Q: A tryptophan on a loop marks this site on UPF0235 protein MTH_637 from Methanothermobacter thermautotrophicus.

The target is: MITMDCLREVGDDLLVNIEVSPASGKFGIPSYNEWRKRIEVKIHSPPQKGKANREIIKEFSETFGRDVEIVSGQKSRQKTIRIQGMGRDLFLKLVSEKFGLEIP

The starting 93-residue minibinder is: SREIARLYEDTVAFARKYASRNLDEEIREAREALAKSGDPEGEKVALEKIARVLDLADESIPEELEFEGLIIADALDKRVDRLMPRVLRALRQ

Computed backbone of the complex, before any changes:
Amino acid sequence: MITMDCLREVGDDLLVNIEVSPASGKFGIPSYNEWRKRIEVKIHSPPQKGKANREIIKEFSETFGRDVEIVSGQKSRQKTIRIQGMGRDLFLKLVSEKFGLEIP
Amino acid sequence: SREIARLYEDTVAFARKYASRNLDEEIREAREALAKSGDPEGEKVALEKIARVLDLADESIPEELEFEGLIIADALDKRVDRLMPRVLRALRQ
Repeated sequence: MITMDCLREVGDDLLVNIEVSPASGKFGIPSYNEWRKRIEVKIHSPPQKGKANREIIKEFSETFGRDVEIVSGQKSRQKTIRIQGMGRDLFLKLVSEKFGLEIP
Repeated sequence: SREIARLYEDTVAFARKYASRNLDEEIREAREALAKSGDPEGEKVALEKIARVLDLADESIPEELEFEGLIIADALDKRVDRLMPRVLRALRQ
């Protein structure tokens, strides 16, 4: 229940709080940071010049089949994204199925 | 603890080298919290203040330093993420 602090439904859309870290591998959503209340996201792209943001938008859009935008934190590791037409329960189901992530 | 004090020092060094904004007030607040951190509640507050310095410094890294700076910021954040759960568990007892 505390873990739902990373998600907020706004109308038909879902706001998701994430924290982005650089990685040398491929894109992933490996874990949830309980004290920050943010979903951890690893990116493949270099961390600068908007490349991280473009990768996040692309990978989340492909994963959820929805339009995605970054609504805050464009220059921060801590970002909020908006997923259009997404609800909390479907989001949790999809991240569990596609990345094995269980948000406690 | 010694780990939190070292994290403070490394975070301040990072902020002074990489941040493009003045963080003197946030650094001072973290130092004051560290000085009072004799129990788990005080350690939680100190780590929160240190993480705030880190996060604000990270947001202000100039473009030409982003690659190096963001890698260092990630390493510091992992140290916060290792310490905070231990402190929070101690508070629940």

How do they meet?

A: Binder helices 3 and 4 face that tryptophan, Trp35, and the target's basic Arg36, Lys49 and Arg77. Every structure and outcome here is predicted, not measured.

Q: Is binding impaired by F67A/D74E/D77S?

A: No, it's predicted to be preserved, and the starting design remains the current lead. Ala67 gives up the ring's contact with target Pro47, while the longer Glu74 reaches target Ser21 and Arg77. Ser77 replaces salt bridges to target Arg36 and Arg77 with hydrogen bonds. Gains and losses may cancel.

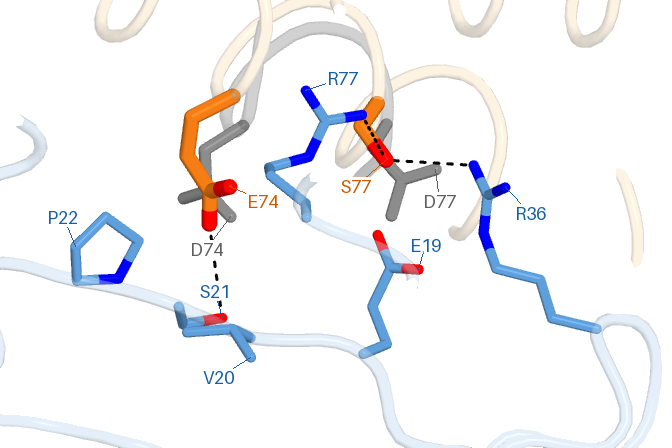
D77S and D74E near target Ser21, Arg36 and Arg77, with old side chains gray, new ones orange and target residues blue. In every panel, a dashed line is a polar contact in that particular model; the description keeps to bonds found in a majority of the models.

Q: What happens to binding in the K36R/A73L/D74E/D77S design?

A: It likely goes up, making this the current lead. Leu73 rests against target Arg77, which alanine only grazes. Glu74 and Ser77 hydrogen-bond to target Ser21 and Arg77 respectively, while binder position 36 makes no lasting contact. Leucine may help by covering arginine's hydrocarbon stem, though its effect isn't isolated.

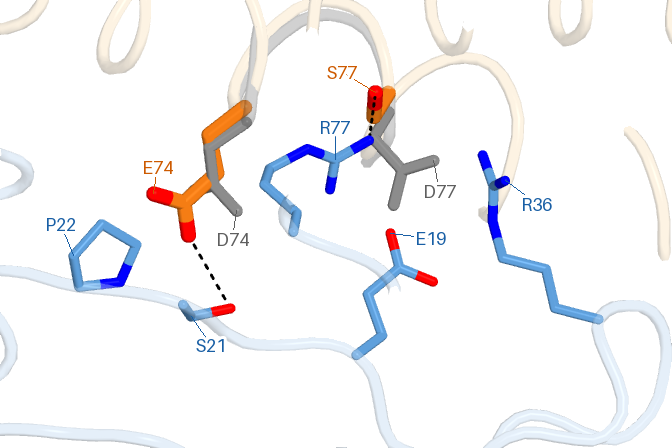
D74E and D77S near target Ser21, Pro22 and Arg77.

Q: In which direction does A51W/F67L/L73W push binding?

A: Sharply downward, in the prediction. Trp51 presses against target Trp35, Arg36 and Gln78, while Leu67 and Trp73 keep their predecessors' partners. The binder shifts, and its Asp55 loses target Arg36 and Gln78, suggesting that added bulk displaces useful polar contacts.

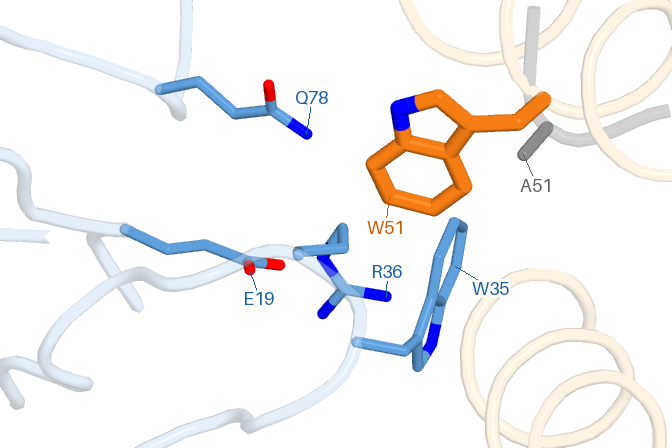
A51W beside target Trp35, Arg36 and Gln78.

Q: Can D55Q/E74Y/L88V out-bind the current lead?

A: No, it's predicted to fall far short. Neutral Gln55 loses aspartate's salt bridge to target Arg36 and hydrogen bond to Gln78, a plausible cause. Tyr74 keeps the hydrogen bond to target Ser21, and Val88 gives up only a glancing contact.

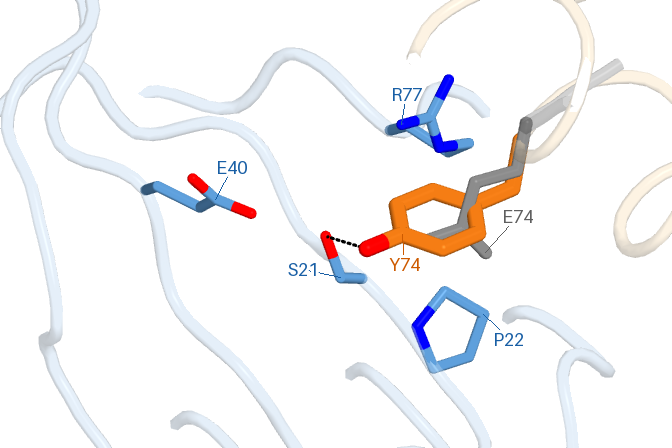
E74Y near target Ser21, Pro22 and Arg77.

Q: With F67A/L70E, does the binder become less sticky toward the target?

A: No, it's modelled as slightly stickier and becomes the current lead. Glu70 lies against target Pro47 and Lys49 as leucine does, but also pairs with the lysine's charge. That may just outweigh the packing against Pro47 lost with the binder's Phe67.

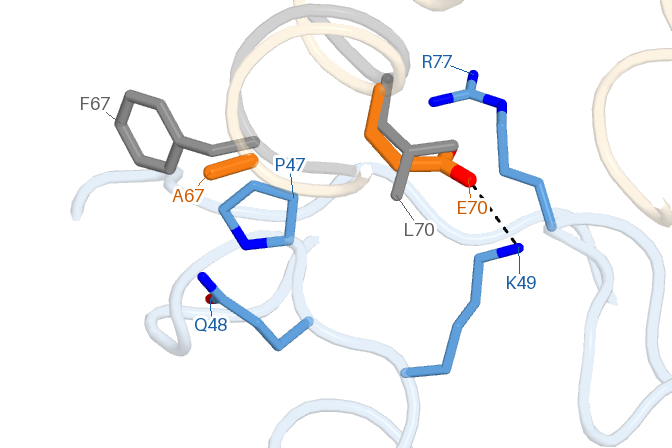
L70E and F67A beside target Pro47, Gln48 and Lys49.

Q: What would you expect from A19S/A51L/D58E/V80Q?

A: Expect much weaker binding. Glu58 keeps aspartate's charge but loses its bonds to target Lys49, so length may matter. Leu51 and Gln80 both contact target Trp35, and Ser19 stays off the interface. Binder Asp55 also loses its salt bridge to target Arg36, so the blame may be shared.

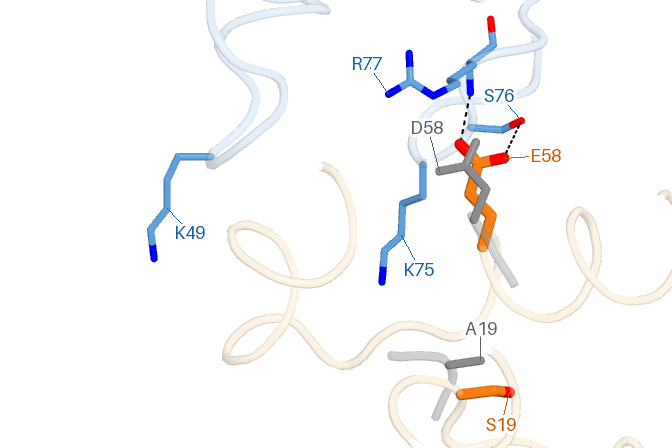
D58E and A19S, shown with target Lys49, Ser76 and Arg77.

Q: Is binding impaired by E43Q/L56E?

A: No, predicted binding is preserved, and the current lead stands. Neither position steadily contacts the target before or after, which probably explains the tolerance, although binder Glu66 and Leu73 lose contacts.

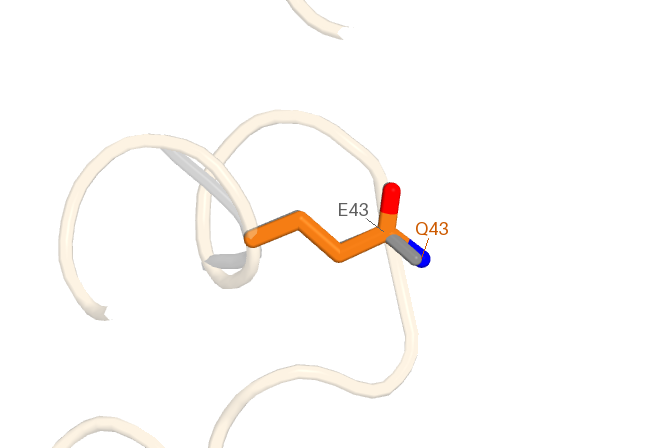
E43Q, with no target residue near enough to draw.

Q: What happens to binding with E70L/V80A?

A: It likely drops steeply. Leu70 still meets target Pro47 but cannot form a salt bridge with Lys49, and Ala80 scarcely reaches target Trp35, where valine sits snugly. Either loss could matter.

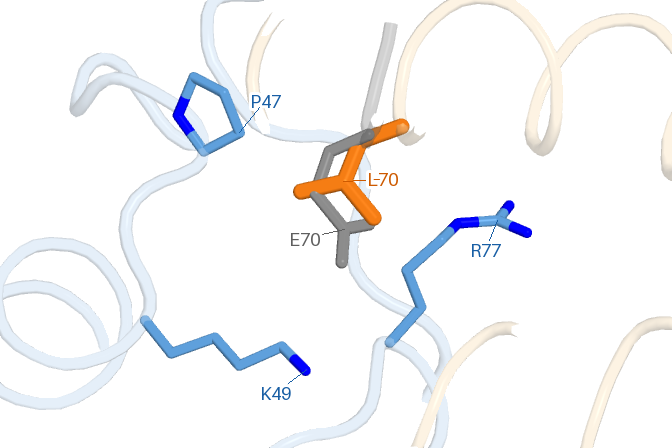
E70L near target Pro47, Lys49 and Arg77.

Q: In which direction does S1N/E74V/A90R push binding?

A: Upward, by prediction, and this becomes the current lead. Val74 trades glutamate's bonds to target Ser21 and Arg77 for nonpolar contact with that arginine. Binder positions 1 and 90 have no steady partners, so valine is a plausible contributor, but the contacts don't clearly explain the gain.

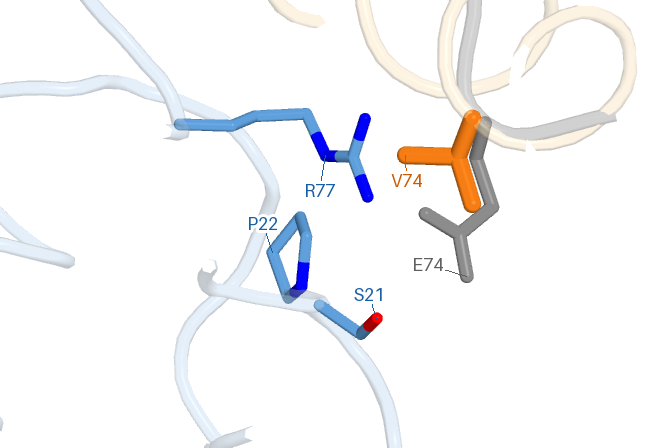
E74V near target Ser21, Pro22 and Arg77.

Q: Can D55F/M84I/L88I out-bind the current lead?

A: No, it's computed to fall far short. Phenylalanine cannot replace Asp55's polar bonds to target Arg36 and Gln78, and branched Ile84 may fit target Trp35 less well than flexible methionine. Binder Leu88 is marginal to begin with. With no reliable placement of the new binder, these remain inferences.

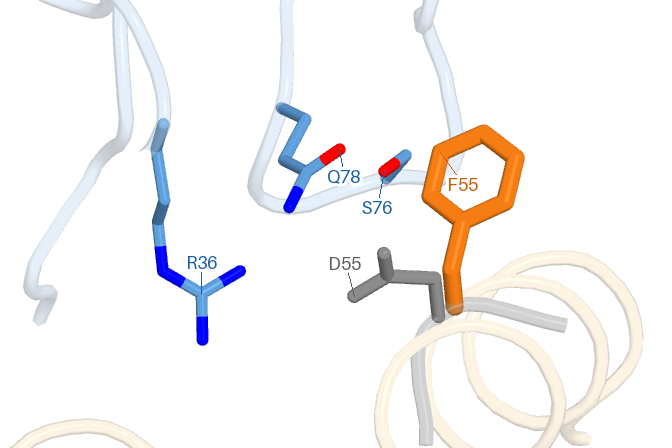
D55F, shown with target Arg36, Ser76 and Gln78.

Q: With D81Y/L88E, does the binder become less sticky?

A: Yes, it's predicted to be less sticky. Tyr81 removes a negative charge near target Glu19 and Glu40 and hydrogen-bonds to Glu19 and Arg36. However, it gives up aspartate's salt bridge to target Arg36 and hydrogen bonds to Asn33 and Trp35, apparently a poor trade. Binder position 88 only brushes Trp35 either way.

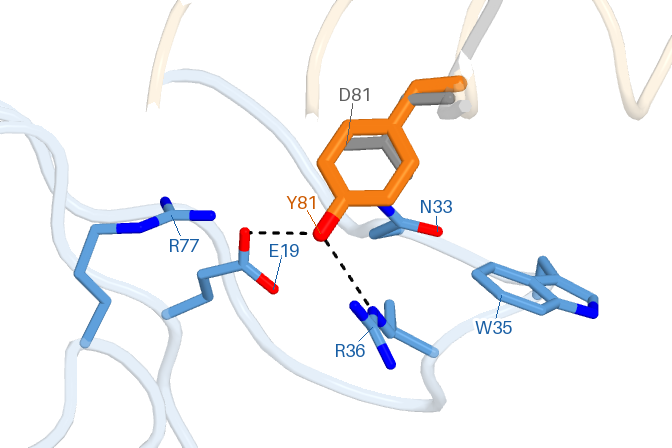
D81Y among target Glu19, Asn33, Trp35 and Arg36.

Q: What would you expect from E70I/R92F?

A: Expect far weaker binding. Isoleucine removes the charge that pairs with target Lys49, whereas binder Arg92 has no steady contact to lose. That points toward position 70, though the modelled complex is too uncertain to show new contacts.

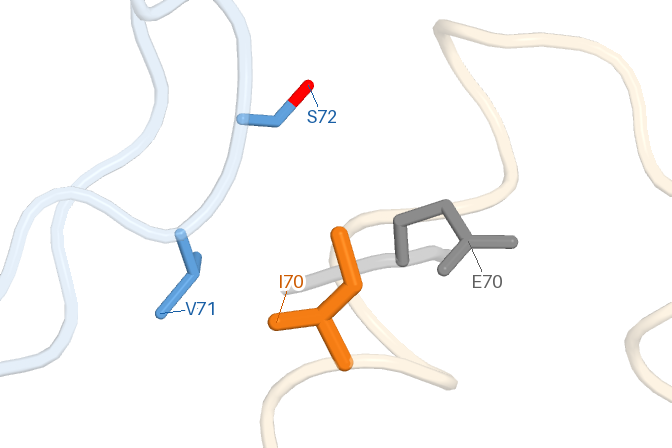
E70I, with the old binder overlaid on the new pose, near target Val71 and Ser72.

Q: Is binding impaired by E70L/S77D?

A: Yes, severely in the prediction, and no dependable arrangement emerges. Ser77's hydroxyl, a partner of target Arg77, gives way to the aspartate that the starting design accommodates. Losing Glu70's bridge to target Lys49 is again a suspect, perhaps costlier without the binder's original Phe67.

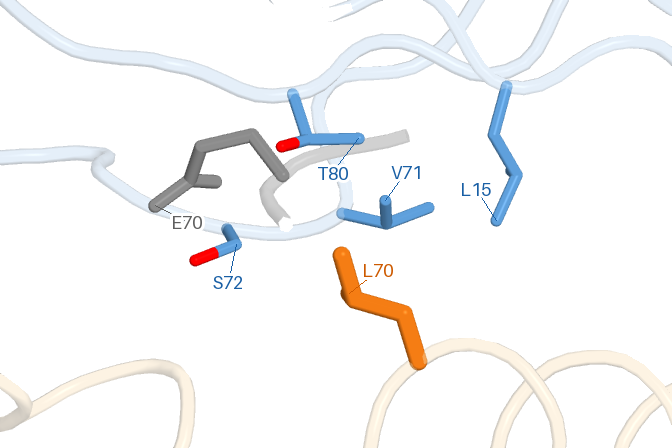
E70L, with the old binder overlaid on the new pose, near target Leu15, Val71, Ser72 and Thr80.

Q: What happens to binding with D58E/A67E/V74A?

A: It likely goes far down. Glu58 again loses aspartate's bonds to target Lys49, bridging to Arg77 instead. Ala74 loses valine's contact with that arginine, and Glu67's new hydrogen bond to target Gln48 apparently cannot compensate.

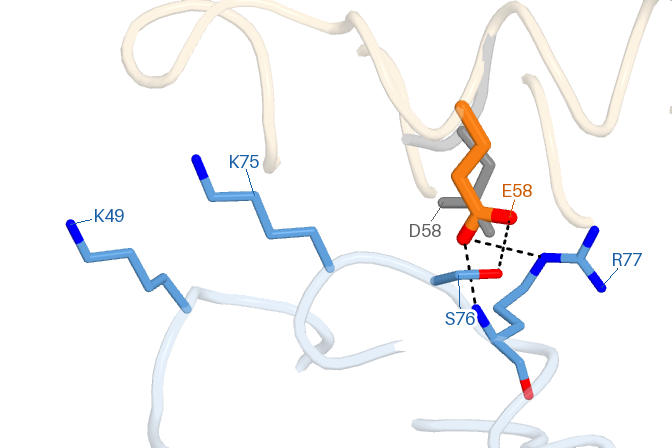
D58E near target Lys49, Ser76 and Arg77.

Q: In which direction does V74N/D81W push binding?

A: Steeply downward, as modelled. Asn74 puts a polar group where valine meets target Arg77, and bulky Trp81 cannot reproduce aspartate's network with target Asn33, Trp35 and Arg36. Both explanations are tentative because the binder's position is unresolved.

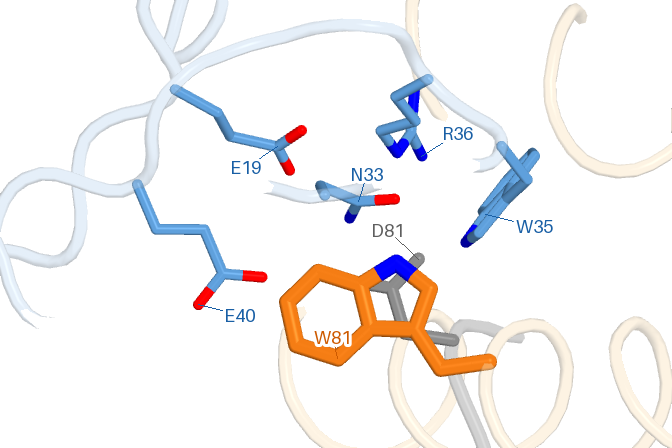
D81W, shown with target Asn33, Trp35 and Arg36.

Q: Which design is best overall?

A: The one carrying S1N/K36R/F67A/L70E/A73L/D74V/D77S/A90R, which has a confidently modelled interface and is predicted to bind far better than the start.

Its sequence is: NREIARLYEDTVAFARKYASRNLDEEIREAREALARSGDPEGEKVALEKIARVLDLADESIPEELEAEGEIILVALSKRVDRLMPRVLRRLRQ

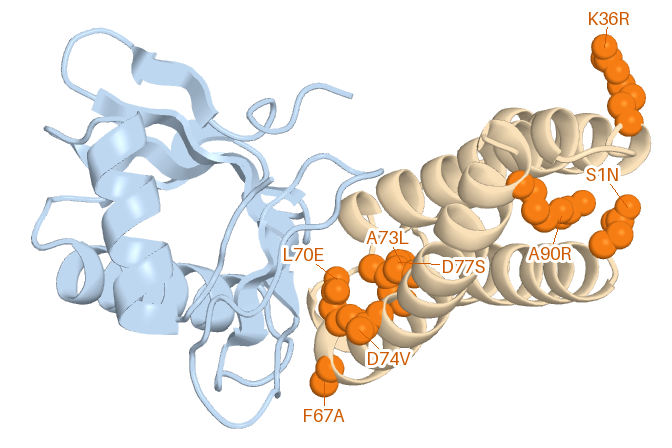
The final complex, with the target pale blue, the binder pale orange and substituted side chains as orange spheres.

Q: What does this target want from a binder?

A: The predictions favor well-placed acids: binder Asp55 and Asp81 for target Arg36, and binder Asp58 and Glu70 for target Lys49, supported by the binder's Glu66. They also favor modest nonpolar side chains, with Ala51, Val80 and Met84 against target Trp35, Ile71 against target Pro47, and Val74 against target Arg77, which also hydrogen-bonds to binder Ser77.

Because the substitutions come in groups, individual roles are inferred. Still, the predictions argue against neutralizing the acids at binder positions 55, 70 and 81, lengthening Asp58, enlarging Ala51, or making Val80 smaller or polar.